# Antibody Fv design against a Burkholderiaceae RRM domain-containing protein

The binder covers a surface formed by two helical stretches, their neighboring loops and a small piece of strand. This patch mixes aromatic and aliphatic side chains with charged groups and exposed backbone. The target is an RRM domain-containing protein from Burkholderiaceae, and the sequence used may be a single domain of it.

Target sequence: MGELWIGNVEADVTPEEIKAFLGKYGLPPFDAIQYVPGSGDRPAVILTYENIDADTLRTFQPRIHNLFWKNRSIVVQVVPTRSEN

Starting Fv: VH: DVQLQESGPSLVKPSQTLSLTCSVTGDVGLVDNLSWIRKFPGNRLEYMGYVLDNGGEYYNPSLKSRISITRDTSKNQYYLDLNSVTTEDTATYYCANMGFDYWGQGTLVTVSA VL: DIVLTQSPATLSVTPGNSVSLSCRASQSVEALLHWYQQKSHESPRLLIKAASTRASGIPSRFSGSGSGTDFTLSINSVETEDFGMYFCQQLVTDPPTFGGGTKLEIK

Predicted structure:
Amino acid sequence: MGELWIGNVEADVTPEEIKAFLGKYGLPPFDAIQYVPGSGDRPAVILTYENIDADTLRTFQPRIHNLFWKNRSIVVQVVPTRSEN
Amino acid sequence: DVQLQESGPSLVKPSQTLSLTCSVTGDVGLVDNLSWIRKFPGNRLEYMGYVLDNGGEYYNPSLKSRISITRDTSKNQYYLDLNSVTTEDTATYYCANMGFDYWGQGTLVTVSA
Amino acid sequence: DIVLTQSPATLSVTPGNSVSLSCRASQSVEALLHWYQQKSHESPRLLIKAASTRASGIPSRFSGSGSGTDFTLSINSVETEDFGMYFCQQLVTDPPTFGGGTKLEIK
């Protein structure tokens, strides 16, 4: 299980829009999405991949980090594995 | 709807450079980034590489130094150059998007003296 | 490079029957395995992405399962249009390698 954090994304972005965008760069569809509360002027989402590890997500992250999408330069980070869920 | 189409020579001599073009038509916004794949006689598929709209690129180490993939965004075209070809480079060449849900028809390139 | 071994090499089936095609990886590919169909003189057609997600427009008789090193493509009630080659592809490490294929043919 791995998690991908995408910051500075448009606040009302839909899961379908994110899947379509990521697919253009060869990223697989995520299994779950969480909109990060309290992110202020820099909205963020956390994408969960139940069957893809964080190290594998790190190989995809450079394809999309700092891209200009929906009038914003997005920030993409792989969430470190810290504990069992 | 989007269409990908490979074009270029069908016959290339050994030691020459194989040059192919992938043209994207229709809803071109569905294909921003592009891969090249080839299929050898005997049904073996080989991933060749990709180019991204942010300048990112990848080439299969098996093709190291011989391969170049480039793009011309003003023409919605992507290019494959493979240097110093041999008969072992005879294959059907495909372009595809990074999600692999759109493929060109493929073009057979024969390398023969 | 990660090697994908597909079996059987050829599978003969009567239309209406169900089949399963196997793809085994030389090391874990997690769930990053795609399945393709390729008919004579056509380009590959994406069937299943990430082991189990059907691609857009793919009939529900196609399904995928597995993770790690052992993957299965199932075709429930094979139709005459389903005959052709089937390939798996891993995307966990570059280069994204393909299996050698399974030919599905009429019995």

Every structure here is predicted, and every binding outcome is inferred from those models rather than measured. Residues are numbered sequentially along each chain, not by an antibody scheme.

In the starting model, the heavy chain meets target K24, Y25, R63 and L67, while the light chain covers target P28, N51, I52, D53, T56 and F60. Each variant is made from, and compared with, the current lead, which is initially the starting Fv.

1. Heavy-chain D53N is predicted to weaken binding. The CDR-H2 aspartate lies against target Y25 and hydrogen-bonds to it, whereas asparagine only grazes Y25 and L67. A carboxylate may be the better acceptor for the tyrosine hydroxyl. Among other shifts, heavy-chain N54 loses its hydrogen bond to the target R63 backbone, and heavy-chain D32 gains one to Y25. The aspartate stays.

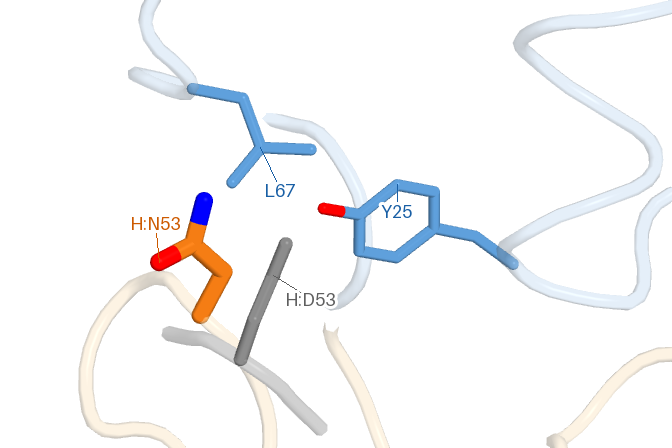
Heavy-chain D53N, with the old side chain in gray, the new one in orange, and target Y25 and L67 in blue. Dashes in these pictures mark polar contacts in a single prediction; the description keeps to bonds found in a majority of the models.

2. Heavy-chain N33T leaves predicted binding about the same. At this CDR-H1 position, both residues hydrogen-bond to the backbone of target K24 and rest against Y25. Either small polar side chain appears able to do the job, and the current lead keeps asparagine.

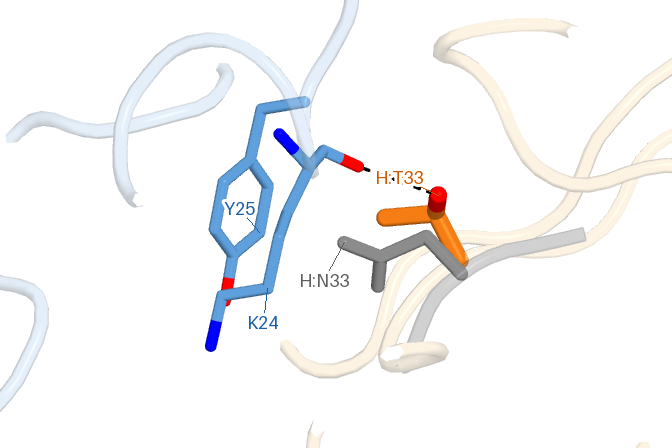
Heavy-chain N33T beside target K24 and Y25.

3. Heavy-chain N33V/light-chain E30Y is disfavored by the calculation. Valine still touches target Y25, but its nonpolar side chain cannot bond to the K24 backbone. In CDR-L1, tyrosine lies along target N51, I52 and D53 and bonds to D53, giving up glutamate's hydrogen bonds to the D53 backbone and T56. Either loss could be responsible, and neither mutation is kept.

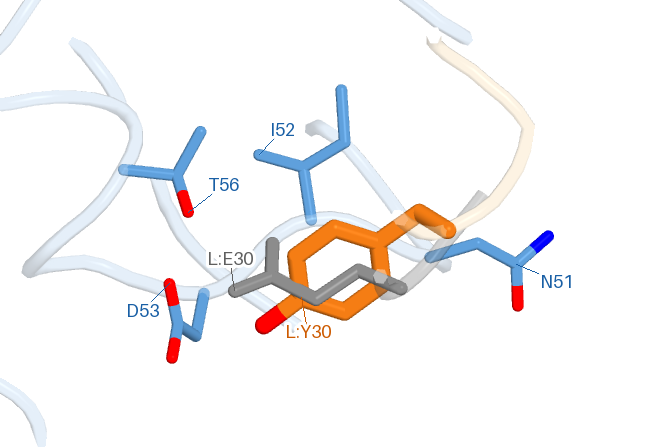
Light-chain E30Y with target N51, I52, D53 and T56.

4. Heavy-chain M98V/light-chain E30S is predicted to bind far worse. Valine in CDR-H3 preserves methionine's contact with target Y25. Serine, however, scarcely reaches target I52, D53 and T56, and both of glutamate's hydrogen bonds disappear. The shorter light-chain residue is a plausible cause, although the valine may contribute. The pair is discarded.

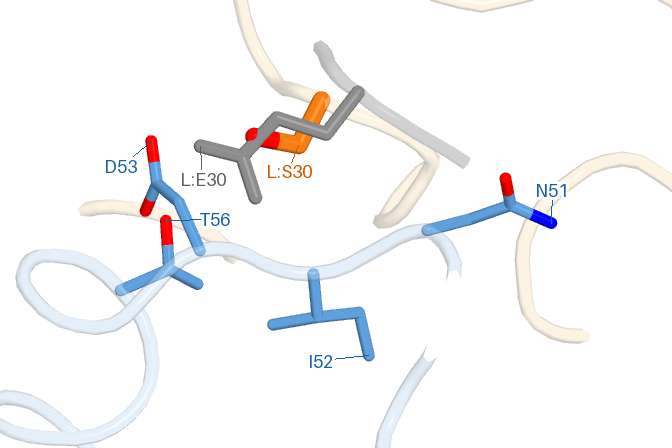
Light-chain E30S near target N51, I52, D53 and T56.

5. Light-chain E30Q/A31I is predicted to improve binding. Glutamine retains the hydrogen bonds to the target D53 backbone and T56 while removing a negative charge close to that aspartate. Isoleucine loses alanine's backbone hydrogen bond with target N51 but fits against both N51 and I52. Less repulsion and broader packing may both help. Light-chain D94 also gains a salt bridge to target R63, though it does so in the disfavored variants too. This variant becomes the current lead.

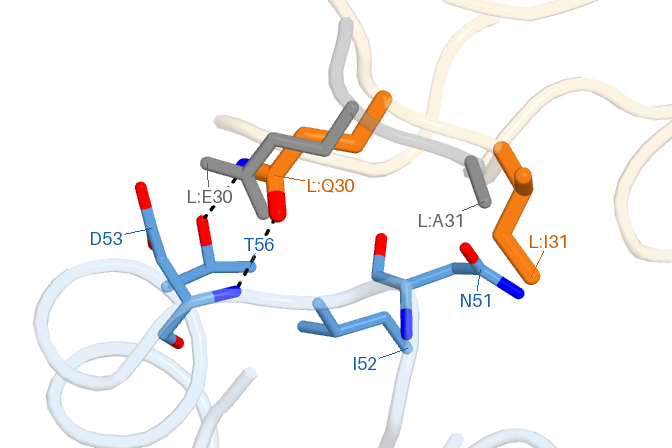
Light-chain E30Q/A31I alongside target N51, I52, D53 and T56.

6. Heavy-chain L30G/N33R is computed to be strongly unfavorable. Position 30 in CDR-H1 makes little contact as either leucine or glycine. Arginine extends across target Y25, R63 and L67, bonding to the backbone of P62 and R63 instead of K24. Heavy-chain G29 and D32 also lose their bonds to K24, and N54 its bond to R63, although heavy-chain G99 gains one to K24. The long arginine, the flexible glycine or both may unsettle the loops. Neither is retained.

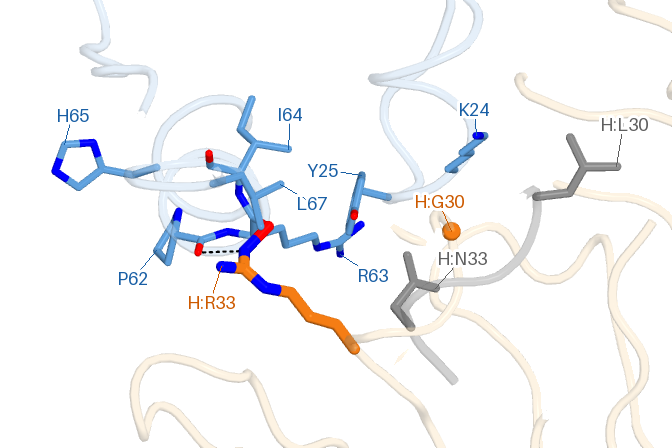
Heavy-chain L30G/N33R with target residues including K24, Y25, P62, R63 and L67.

7. Heavy-chain G29D is computed to be roughly neutral. This CDR-H1 residue bonds to target K24 through its own backbone, which aspartate does just as glycine did. That probably explains why the added side chain is tolerated. Light-chain Q30 picks up a hydrogen bond to target D53 without evident benefit, and the current lead is unchanged.

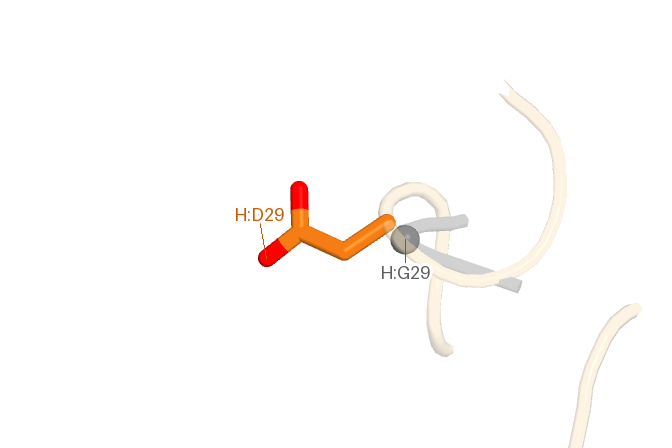
Heavy-chain G29D, with no target residue near enough to be drawn.

8. Heavy-chain G99I/light-chain D94N is predicted to impair binding severely. Isoleucine in CDR-H3 presses against target G23 and Y25, where glycine only skimmed the surface. Meanwhile, heavy-chain N33 and N54 lose their hydrogen bonds to the target backbone, suggesting that the added bulk displaces them. In CDR-L3, asparagine reduces the salt bridge with target R63 to a hydrogen bond, and light-chain L91 gains contact with that arginine. The two mutations' effects cannot be separated, and both are dropped.

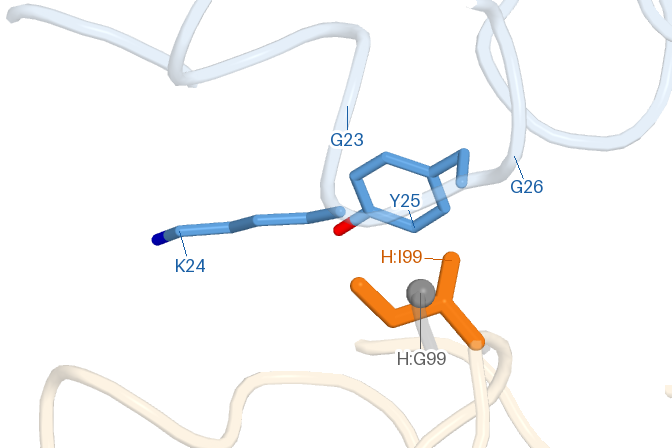
Heavy-chain G99I next to target G23, K24, Y25 and G26.

9. Heavy-chain Y50V/D53G makes little difference to predicted binding. Both CDR-H2 residues touch the target only lightly in the current lead's model. Valine has no steady contact, while glycine bonds to target Y25 through its backbone. Heavy-chain D32 loses its salt bridge to target K24, and light-chain Q30 its packing against I52, so gains and losses may cancel. The pair is not adopted.

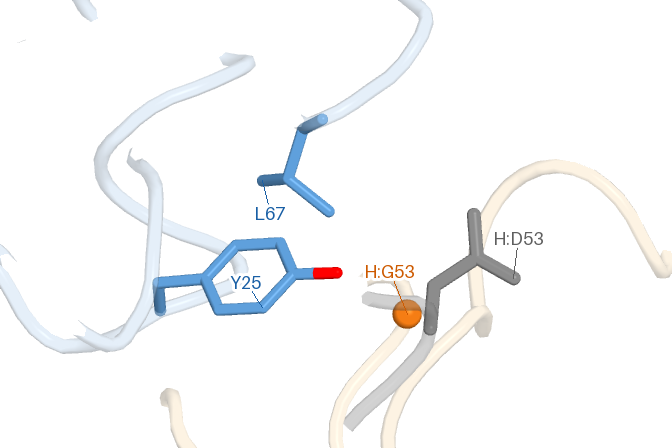
Heavy-chain D53G with target Y25 and L67.

10. Heavy-chain L52Y is predicted to bind worse. Leucine and tyrosine both lie against target R63 from this CDR-H2 position, so the contacts do not explain the difference. Leucine remains.

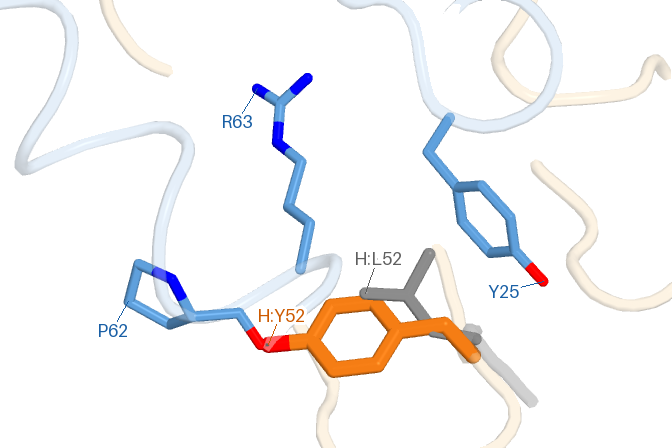
Heavy-chain L52Y near target Y25, P62 and R63.

11. Light-chain I31L is computed to be unfavorable. Isoleucine touches both target N51 and I52, but leucine keeps only N51. The two side chains are the same size, so branching close to the backbone seems to suit this target loop better. Isoleucine is retained.

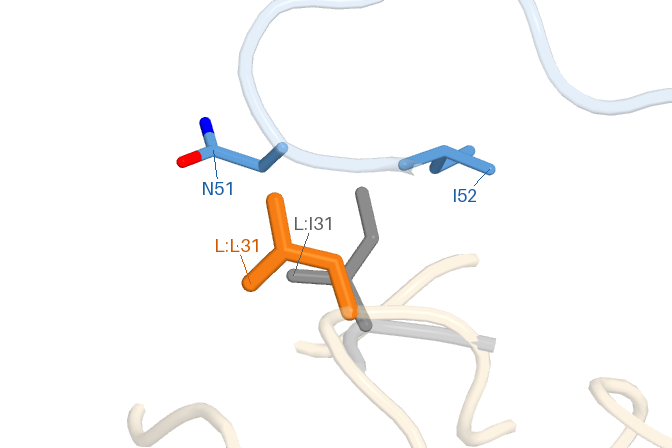
Light-chain I31L beside target N51 and I52.

12. Heavy-chain G99S is favored by the calculation. Like glycine, serine makes only glancing contact, now with target G23 alone. Nearby, heavy-chain M98 exchanges packing against target R63 for K24. Light-chain Q30 settles against target D53, and heavy-chain N54 loses a bond to the P62 backbone. The benefit may be indirect, with serine restraining CDR-H3 without the bulk of isoleucine. The mutation joins the current lead.

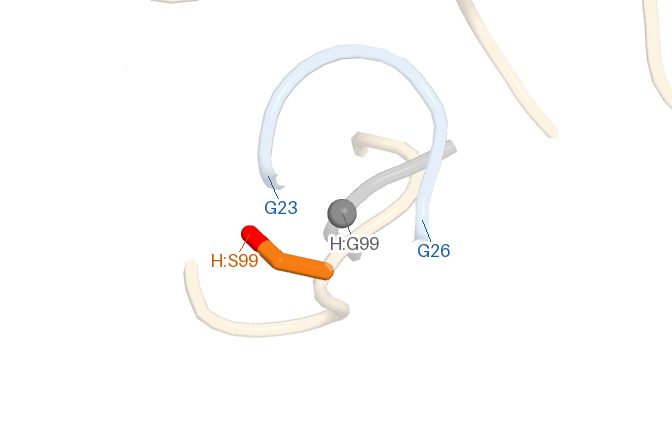
Heavy-chain G99S with target G23 and G26.

13. Heavy-chain N33I/light-chain Q30S is predicted to weaken binding greatly. Isoleucine keeps contact with target Y25 but forfeits the K24 backbone bond, as valine did. Serine bonds to the target N51 backbone in place of glutamine's contacts with I52, D53 and T56. Heavy-chain L52, N54 and M98 also lose contacts, suggesting a poorer fit for both chains. Neither mutation goes forward.

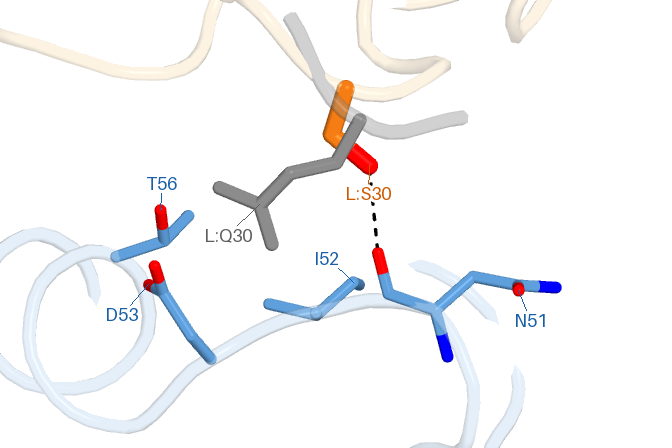
Light-chain Q30S alongside target N51, I52, D53 and T56.

14. Heavy-chain D32Y/N33M is strongly disfavored by the calculation. In CDR-H1, tyrosine replaces the salt bridge to target K24 with a hydrogen bond and packing against K24 and Y25. Methionine reaches target Y25 and R63 but loses the K24 backbone bond. Heavy-chain L52, N54 and M98 again lose contacts. Crowding or the missing backbone bond could account for the result, and the pair is set aside.

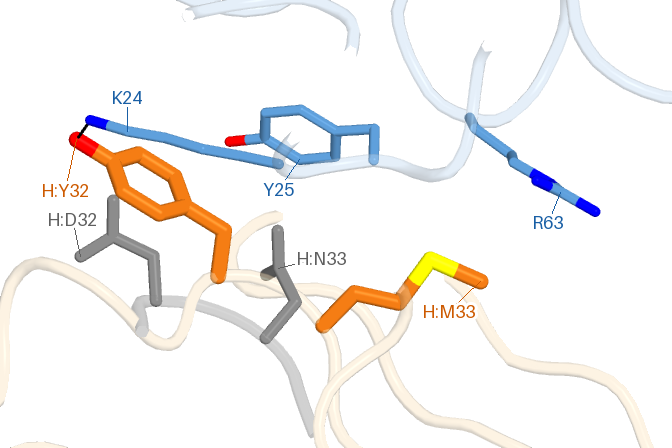
Heavy-chain D32Y/N33M near target K24, Y25 and R63.

15. Heavy-chain G29D/light-chain V92I is predicted to bind about as well as the current lead. Aspartate again preserves the backbone-mediated bond to target K24, and isoleucine in CDR-L3 rests on T56 as valine did. Contact with target I52 passes from light-chain Q30 to I31. The extra carbon seems to add little, and neither mutation is kept.

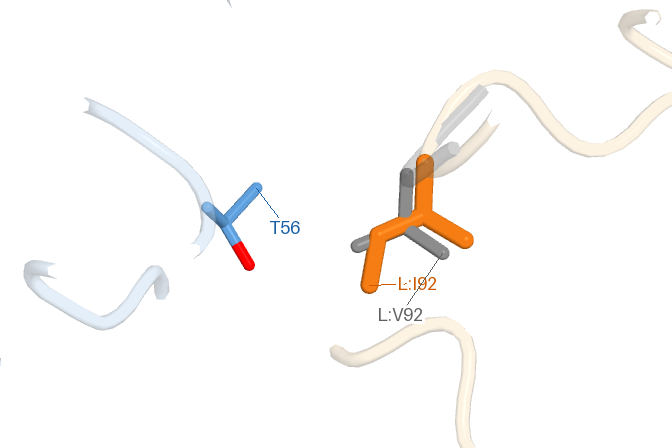
Light-chain V92I beside target T56.

16. Heavy-chain Y50I/light-chain Q30T is computed to be highly unfavorable. The model gives no reliable placement for this variant, so its contacts cannot be described. In the current lead, heavy-chain Y50 only brushes target R63, whereas light-chain Q30 bonds to target D53 and T56. Losing glutamine's reach would fit the serine variants, but this remains a guess. The current lead stands.

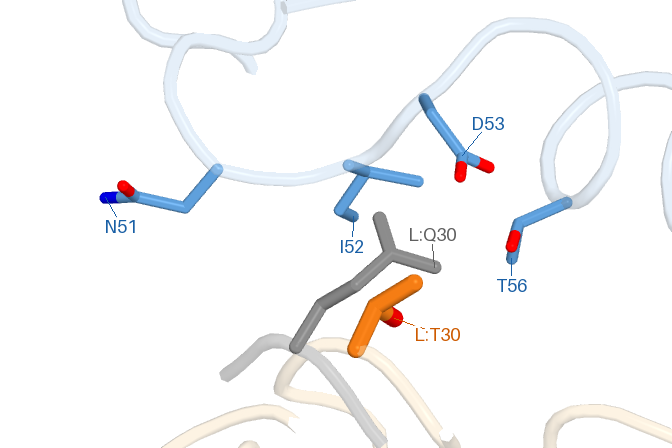
Light-chain Q30T with target N51, I52, D53 and T56.

17. Heavy-chain L30K/D32P is predicted to strengthen binding. Lysine lightly touches target K24, where leucine had no steady contact, and proline packs against K24 in place of aspartate's salt bridge. Exposed salt bridges often contribute little, and proline may help hold CDR-H1 in a suitable shape, but neither mutation is tested alone. Both are carried forward.

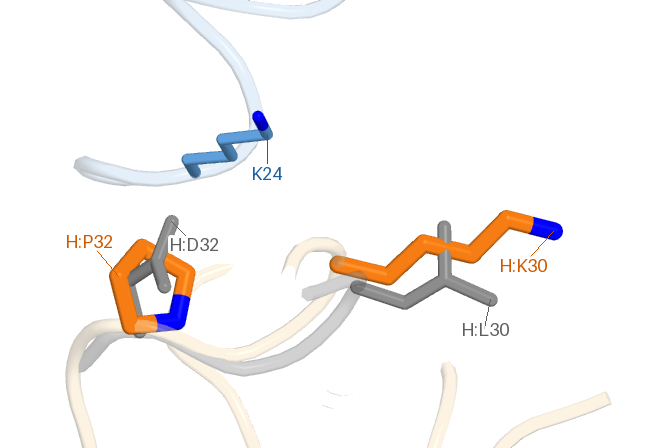
Heavy-chain L30K/D32P next to target K24.

The best design overall is variant 17, which carries heavy-chain L30K/D32P/G99S and light-chain E30Q/A31I. It is predicted to bind far better than the starting Fv, and its interface is modelled with confidence.

Final Fv: VH: DVQLQESGPSLVKPSQTLSLTCSVTGDVGKVPNLSWIRKFPGNRLEYMGYVLDNGGEYYNPSLKSRISITRDTSKNQYYLDLNSVTTEDTATYYCANMSFDYWGQGTLVTVSA VL: DIVLTQSPATLSVTPGNSVSLSCRASQSVQILLHWYQQKSHESPRLLIKAASTRASGIPSRFSGSGSGTDFTLSINSVETEDFGMYFCQQLVTDPPTFGGGTKLEIK

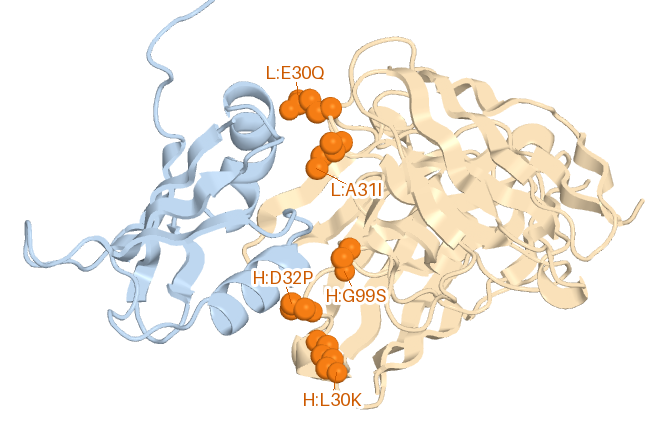
The whole final complex, with the target in pale blue, the binder in pale orange and the side chains that differ from the start as orange spheres.

Around target K24, Y25 and R63, the predictions favor small polar residues that bond to exposed backbone, supported by aliphatic packing. Heavy-chain position 33 accepts asparagine or threonine, while every nonpolar or long replacement, always paired with another mutation, is disfavored. Heavy-chain N54 bonds to the R63 backbone, and variants that lose this bond are consistently predicted to bind worse. Heavy-chain L52, M98 and P32 supply packing, with leucine preferred to tyrosine at 52. Facing target Y25, heavy-chain position 53 favors aspartate over asparagine, though glycine is tolerated alongside Y50V. A salt bridge to target K24 appears dispensable, and heavy-chain position 99 does best with a small serine.

Around target N51 to T56, the predictions favor a long, neutral, polar side chain at light-chain position 30, where glutamine reaches both the target D53 backbone and T56. Isoleucine is preferred to leucine at light-chain position 31. Light-chain L32 covers target P28, I52 and F60, light-chain V92 rests on T56, and light-chain D94 pairs with R63. On the evidence of paired mutations, the changes to avoid are serine, threonine or tyrosine at light-chain position 30, and bulk at heavy-chain position 99 combined with loss of the light-chain D94 charge.